Side chain choices in a minibinder for ribosomal protein uS15

The target is small ribosomal subunit protein uS15 from Borreliella burgdorferi: MIDKKQKQKIVSEFGKNESDTGSVGVQIALITGRIKYLTEHLKINKKDHSSKRGLLKLVGQRRSLLRYYQKKDLEAYRMLISKLGLRK

Our starting binder has 89 residues: SQERENMKGLTIEQLNIAIVILNLEDIKEKQPRKTLLGALEDVREYGRGIVPKEKLEELVKKIRDAIKEKDAKKAKEAIRELIEELESQ

Predicted complex (target, then binder):
């Protein structure tokens, strides 16, 4: 689970843009954080089949949103990728 | 360039997620394979311009074949080869 502080930081960083592209950017960033959380959770809870299914769903959702964003606005997509890389 | 480095990082991230899926899922199940194959096509696109075309196609095919053979160990080994190639660029 993304904790409250991390969620607030993501919304602040990506939500400054109130355009449609900003909304998609927030969704992708939140999904990325959830993927990271589930990946760490599953290292410990390897038999949590519900969380495994959730991880697969989130990976697919992020891929769909990233593909949509790339086609809609390549420059905004590039900026999003840079911001996601910096959060490492 | 910064853009090339960011794209390389994204490509490696996708490959690391694929390893996590291979570690956690039963490769015999259709849905994990479908997810992995989709991610692999993105890797192929992102890796253009970073890895020489012939090497990229060779390694992507190796990964795809291993996934279709339902061989998780072979798939992970091939993924690590591509990560090494990306890091050497």
């Amino acid at each position: 689970m993304i904790d409250k502080k991390q969620k607030q930081k993501i919304v602040s960083e990506f939500g400054k843009n109130e355009s449609d592209t900003g909304s998609v950017g927030v969704q992708i960033a939140l999904i990325t954080g959830r993927i990271k959380y589930l990946t760490e959770h599953l290292k410990i809870n390897k038999k949590d089949h519900s969380s495994k299914r959730g991880l697969l769903k989130l990976v697919g959702q992020r891929r769909s949103l990233l593909r949509y964003y790339q086609k809609k606005d390549l420059e905004a997509y590039r900026m999003l990728i840079s911001k996601l890389g910096l959060r490492k | 360039s910064q853009e090339r480095e960011n794209m390389k990082g994204l490509t490696i991230e996708q490959l690391n997620i694929a390893i996590v899926i291979l570690n956690l899922e039963d490769i015999k199940e259709k849905q994990p394979r479908k997810t992995l194959l989709g991610a692999l096509e993105d890797v192929r696109e992102y890796g253009r311009g970073i890895v020489p075309k012939e090497k990229l196609e060779e390694l992507v095919k190796k990964i795809r074949d291993a996934i279709k053979e339902k061989d998780a160990k072979k798939a992970k080994e091939a993924i690590r080869e591509l990560i090494e190639e990306l890091e050497s660029q």

The site is mostly helical. The target offers hydrophobic side chains, including I35, L42, L56, V59 and I81, among basic ones such as K52, R62, R63 and R67, and the binder faces them with two helices and the loop between. Every structure and effect described here comes from computer prediction, not measurement. We compare each candidate with the incumbent, the best design so far.

We begin with L to K at position 10, in the binder's first helix, where the leucine rests against target I81. This candidate underperforms in silico, so the leucine stays. No reliable pose emerges for the variant, but a plausible reading is that a charged side chain is a poor partner for isoleucine.

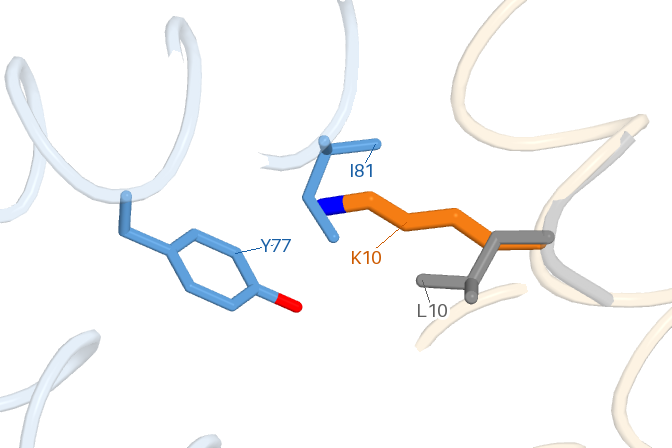
L to K at position 10, laid onto the earlier design's pose, with the old side chain gray, the new one orange, and target Y77 and I81 blue. These views use one predicted model apiece and draw its polar contacts as dashes; a bond that most other predictions lack is treated as absent in the text.

In the second helix we have A to H at position 39, where the alanine just grazes target R63. The substitution is predicted to weaken binding and is dropped. Again the pose is uncertain, though the imidazole ring may simply be too bulky for the space.

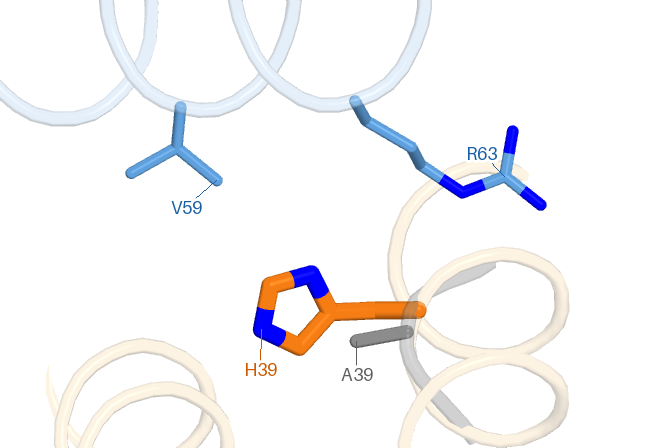
A to H at position 39, with target V59 and R63.

Now take E to I at position 25, in the connecting loop, where the glutamate lies against target L56. The result is a large predicted gain, and this candidate becomes the incumbent. The isoleucine packs against both L56 and K52 of the target. Lysine has a long hydrocarbon stem beneath its charge, so these two residues probably form a greasy surface that suits a branched aliphatic group better than a carboxylate.

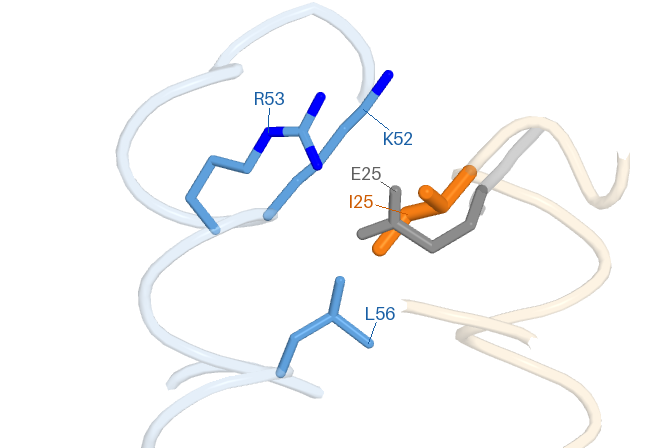
E to I at position 25, with target K52, R53 and L56.

Next comes A to V at position 39, replacing the alanine that grazes target R63. The candidate outperforms the incumbent in silico and takes its place. Valine makes only light contact with target V59 and R63. Taken with the histidine result, this suggests a small gap that can take a compact side chain but not a ring.

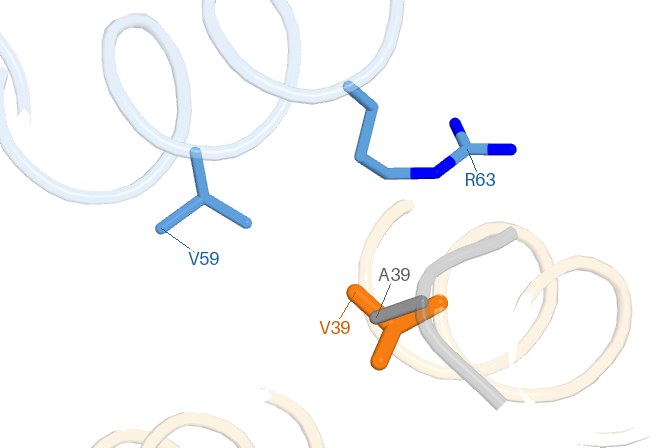
A to V at position 39, with target V59 and R63.

Consider E to D at position 13, in the first helix. The glutamate forms a salt bridge with target R62 and leans on target K88. Predicted binding is about the same, and the incumbent stands. Aspartate loses the lysine contact but keeps the bridge, so the shorter reach appears sufficient.

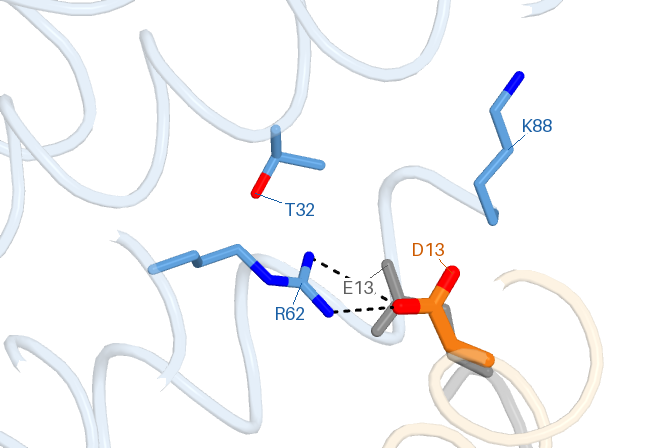
E to D at position 13, with target T32, R62 and K88.

The following candidate pairs E to Q at position 13 with P to A at position 32. The glutamate contacts target R62 and K88, while the proline, early in the second helix, sits against target L56. Together they are predicted to boost binding, and both are carried forward. Glutamine hydrogen bonds to target R62 and the backbone of target L84, alanine only brushes target L56, and binder I21 picks up target V59. Removing proline might let the helix settle differently, but we cannot assign the credit to either substitution.

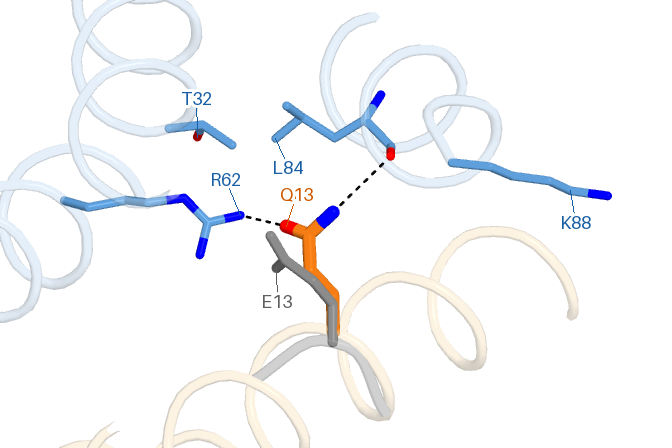
E to Q at position 13, with target T32, R62, L84 and K88.

Back in the loop, we have I to Y at position 25, where isoleucine packs against target K52 and L56. The calculation strongly disfavors it, and isoleucine stays. Tyrosine touches both residues and adds a hydrogen bond to the backbone of target K52. Elsewhere, binder I17 and E45 gain contacts, but binder I21 loses target V59 and binder L24 loses target T39. The large ring may shift the first helix, at a cost that new hydrogen bonds do not repay.

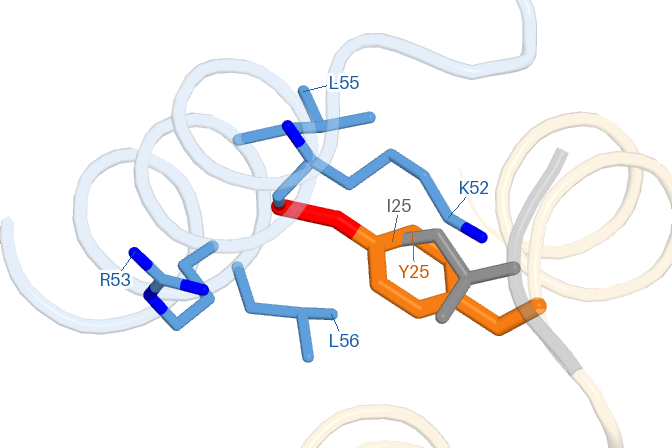
I to Y at position 25, with target K52, R53, L55 and L56.

Another pair combines V to S at position 20 with Y to N at position 46. The valine packs against target T39, and the tyrosine, in the second helix, skims target L66 and Y77. This is a predicted gain, giving us a new incumbent with both substitutions. Serine hardly reaches target T39, and asparagine has no stable partner. Binder I17 gains packing with target I35, while binder Q14 loses a hydrogen bond to target R62. Smaller side chains may let the helices seat better, but the contacts offer no clear explanation, and neither substitution is tested alone.

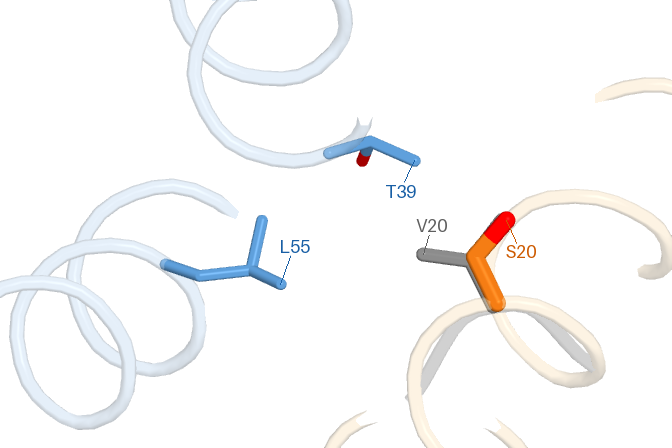
V to S at position 20, with target T39 and L55.

Near the start of the first helix is N to S at position 6, where asparagine lies against target I81 and S82. The calculation is essentially indifferent, so asparagine remains. Serine keeps both contacts, suggesting that either small polar residue serves.

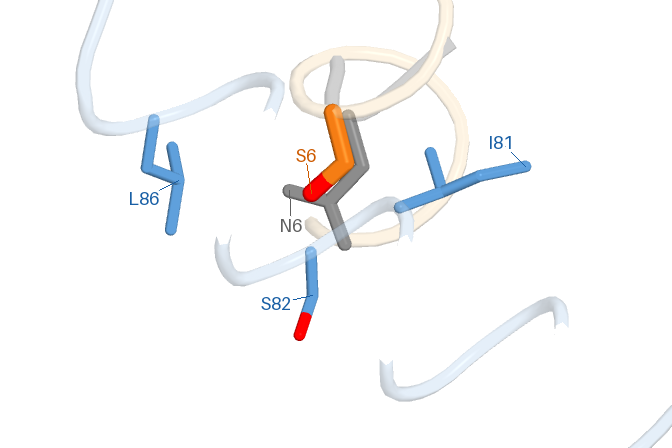
N to S at position 6, with target I81, S82 and L86.

Now Q to E at position 13 comes with T to V at position 35. The glutamine hydrogen bonds to target R62, and the threonine, in the second helix, rests on target L56 and V59. The candidate is level with the incumbent in silico and is not adopted. Glutamate makes a salt bridge to the same arginine, and valine covers the same hydrophobic pair. Each replacement closely matches its predecessor in shape, which may be why little changes.

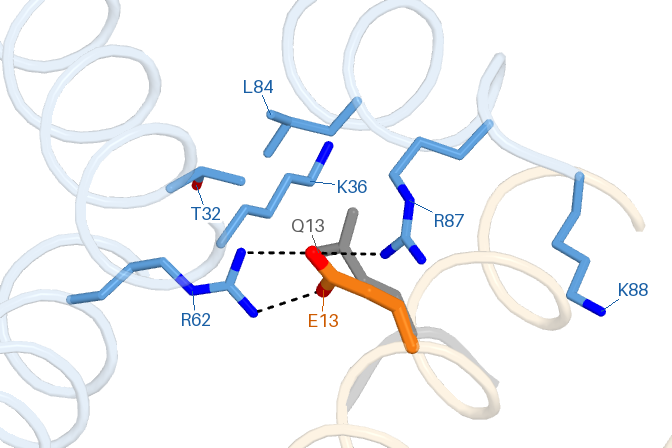
Q to E at position 13, with target T32, K36, R62, L84, R87 and K88.

We then see N to D at position 6, again with T to V at position 35. The asparagine touches target I81 and S82, and the threonine touches target L56 and V59. Predicted binding hardly moves, and neither is kept. The packing persists, and aspartate adds a hydrogen bond to target S82. Binder L24 also gains a backbone hydrogen bond to target K52, and binder E45 a salt bridge with target R67. Such polar contacts compete with water, which may leave little net benefit.

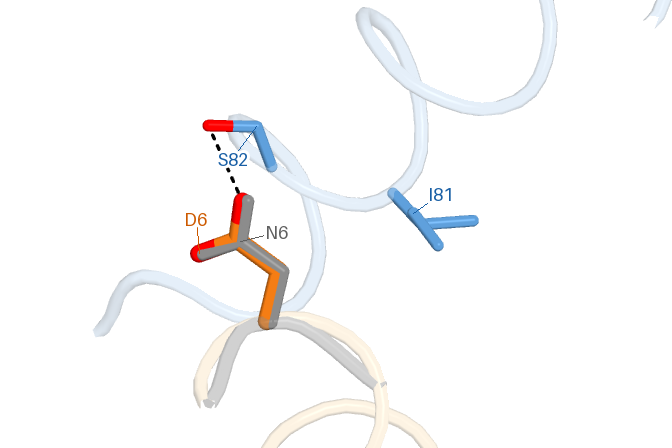
N to D at position 6, with target I81 and S82.

What about Q to D at position 13, replacing the glutamine that hydrogen bonds to target R62? There is no appreciable predicted change, and glutamine stays. Aspartate forms a salt bridge instead, so this arginine seems equally well served by an amide or an acid.

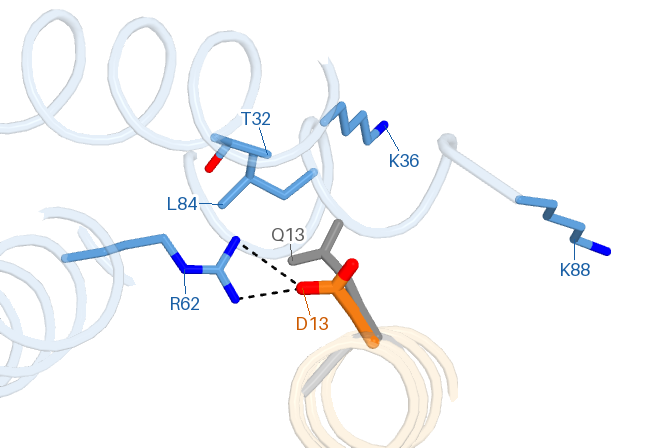
Q to D at position 13, with target T32, K36, R62, L84 and K88.

The same Q to D at position 13 now accompanies R to K at position 48. The glutamine engages target R62, whereas the binder's arginine sits in a loop with no lasting target contact. The calculation again gives roughly a tie, leaving the incumbent in place. Aspartate bridges to target R62 and touches target L86, while binder N6 loses target I81. The new lysine finds no partner, as we might expect for a conservative swap outside the interface.

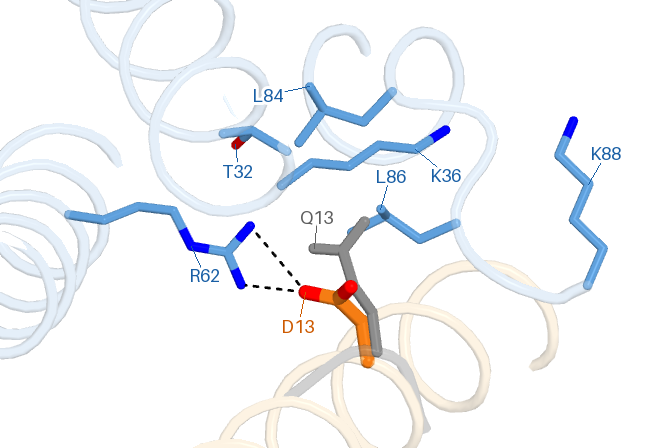
Q to D at position 13, with target T32, K36, R62, L84, L86 and K88.

Next, Q to N at position 14 joins N to H at position 46. The glutamine lightly touches target R62 and L66, and the asparagine at 46 has no regular partner. The pair is neutral in silico and is set aside. The new asparagine hydrogen bonds to target R62 and the histidine grazes target Y77, contacts that are perhaps too peripheral to matter.

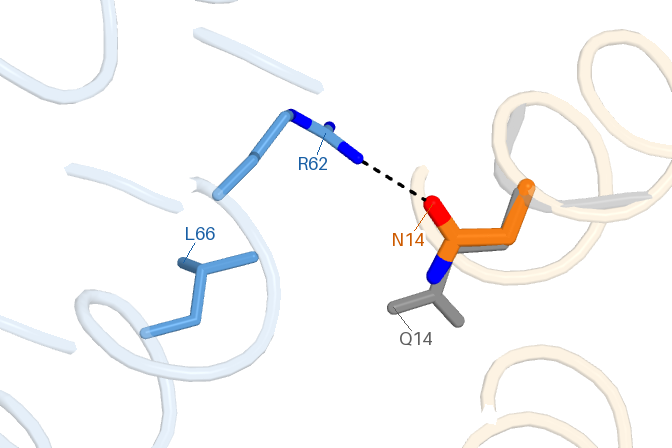
Q to N at position 14, with target R62 and L66.

With I to V at position 27, we shorten a loop residue that makes no consistent contact with the target. Predicted binding is much as before, and isoleucine is retained. Valine does not engage the target either, which likely explains the result.

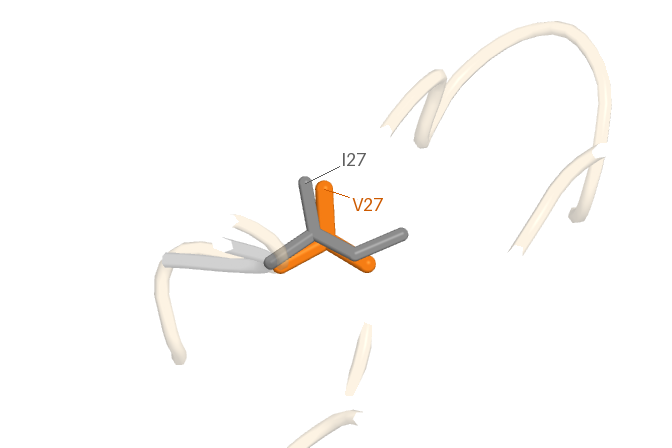
I to V at position 27, with no target residue close enough to draw.

In the second helix, D to N at position 42 replaces an aspartate that forms a salt bridge with target R63. This is predicted to diminish binding, so aspartate stays. Asparagine still lies against the arginine but cannot pair with its charge, and a new bridge from binder E45 to target R67 does not make up the difference. Because the two side chains are nearly the same size, charge is the likely cause.

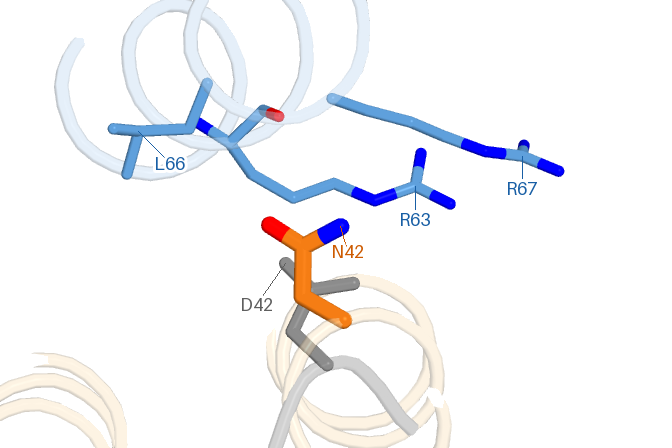
D to N at position 42, with target R63, L66 and R67.

Turn to S to N at position 20, where serine only just reaches target T39. The calculation shows no real preference, and serine remains. Asparagine packs more fully against that threonine, so closer contact here apparently brings little.

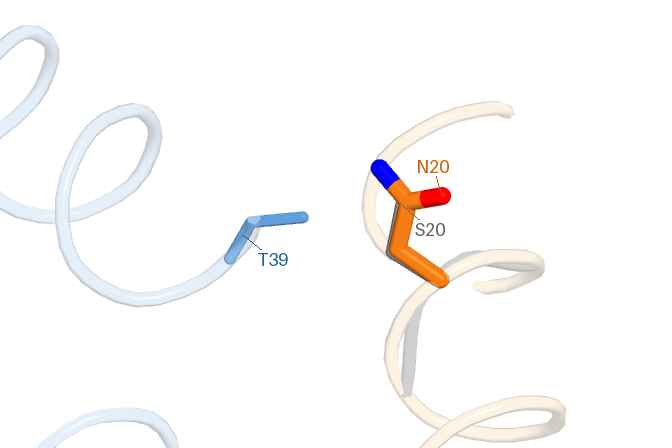
S to N at position 20, with target T39.

The best design overall carries Q13, S20, I25, A32, V39 and N46 in place of the starting residues. It far outperforms the start in silico, and its interface is predicted with confidence. Here is its sequence: SQERENMKGLTIQQLNIAISILNLIDIKEKQARKTLLGVLEDVRENGRGIVPKEKLEELVKKIRDAIKEKDAKKAKEAIRELIEELESQ

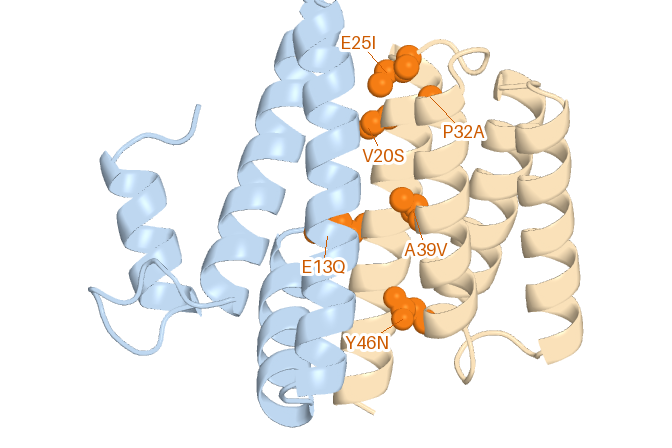
The whole final complex, with the target pale blue, the binder pale orange, and side chains that differ from the start as orange spheres.

So what does this target want? The predictions favor aliphatic packing along its helices. Binder L10 meets target I81, binder I17 and I21 cover target I35, L56 and V59, and binder L24 lies on target T39, L42 and K43, although of these only position 10 is varied. The clearest preference is for isoleucine at binder position 25, against target K52 and L56, followed by a compact valine at binder position 39.

The target's arginines differ in their predicted needs. Target R63 favors an acid at binder position 42, while target R62 accepts glutamine, glutamate or aspartate at binder position 13. Binder A32 is favored together with Q13, and binder S20 together with N46, but only as pairs. Binder positions 6, 14, 27, 35 and 48 tolerate the modest changes tried. What the predictions disfavor in the binder is lysine at 10, glutamate or tyrosine at 25, histidine at 39, and losing the negative charge at 42.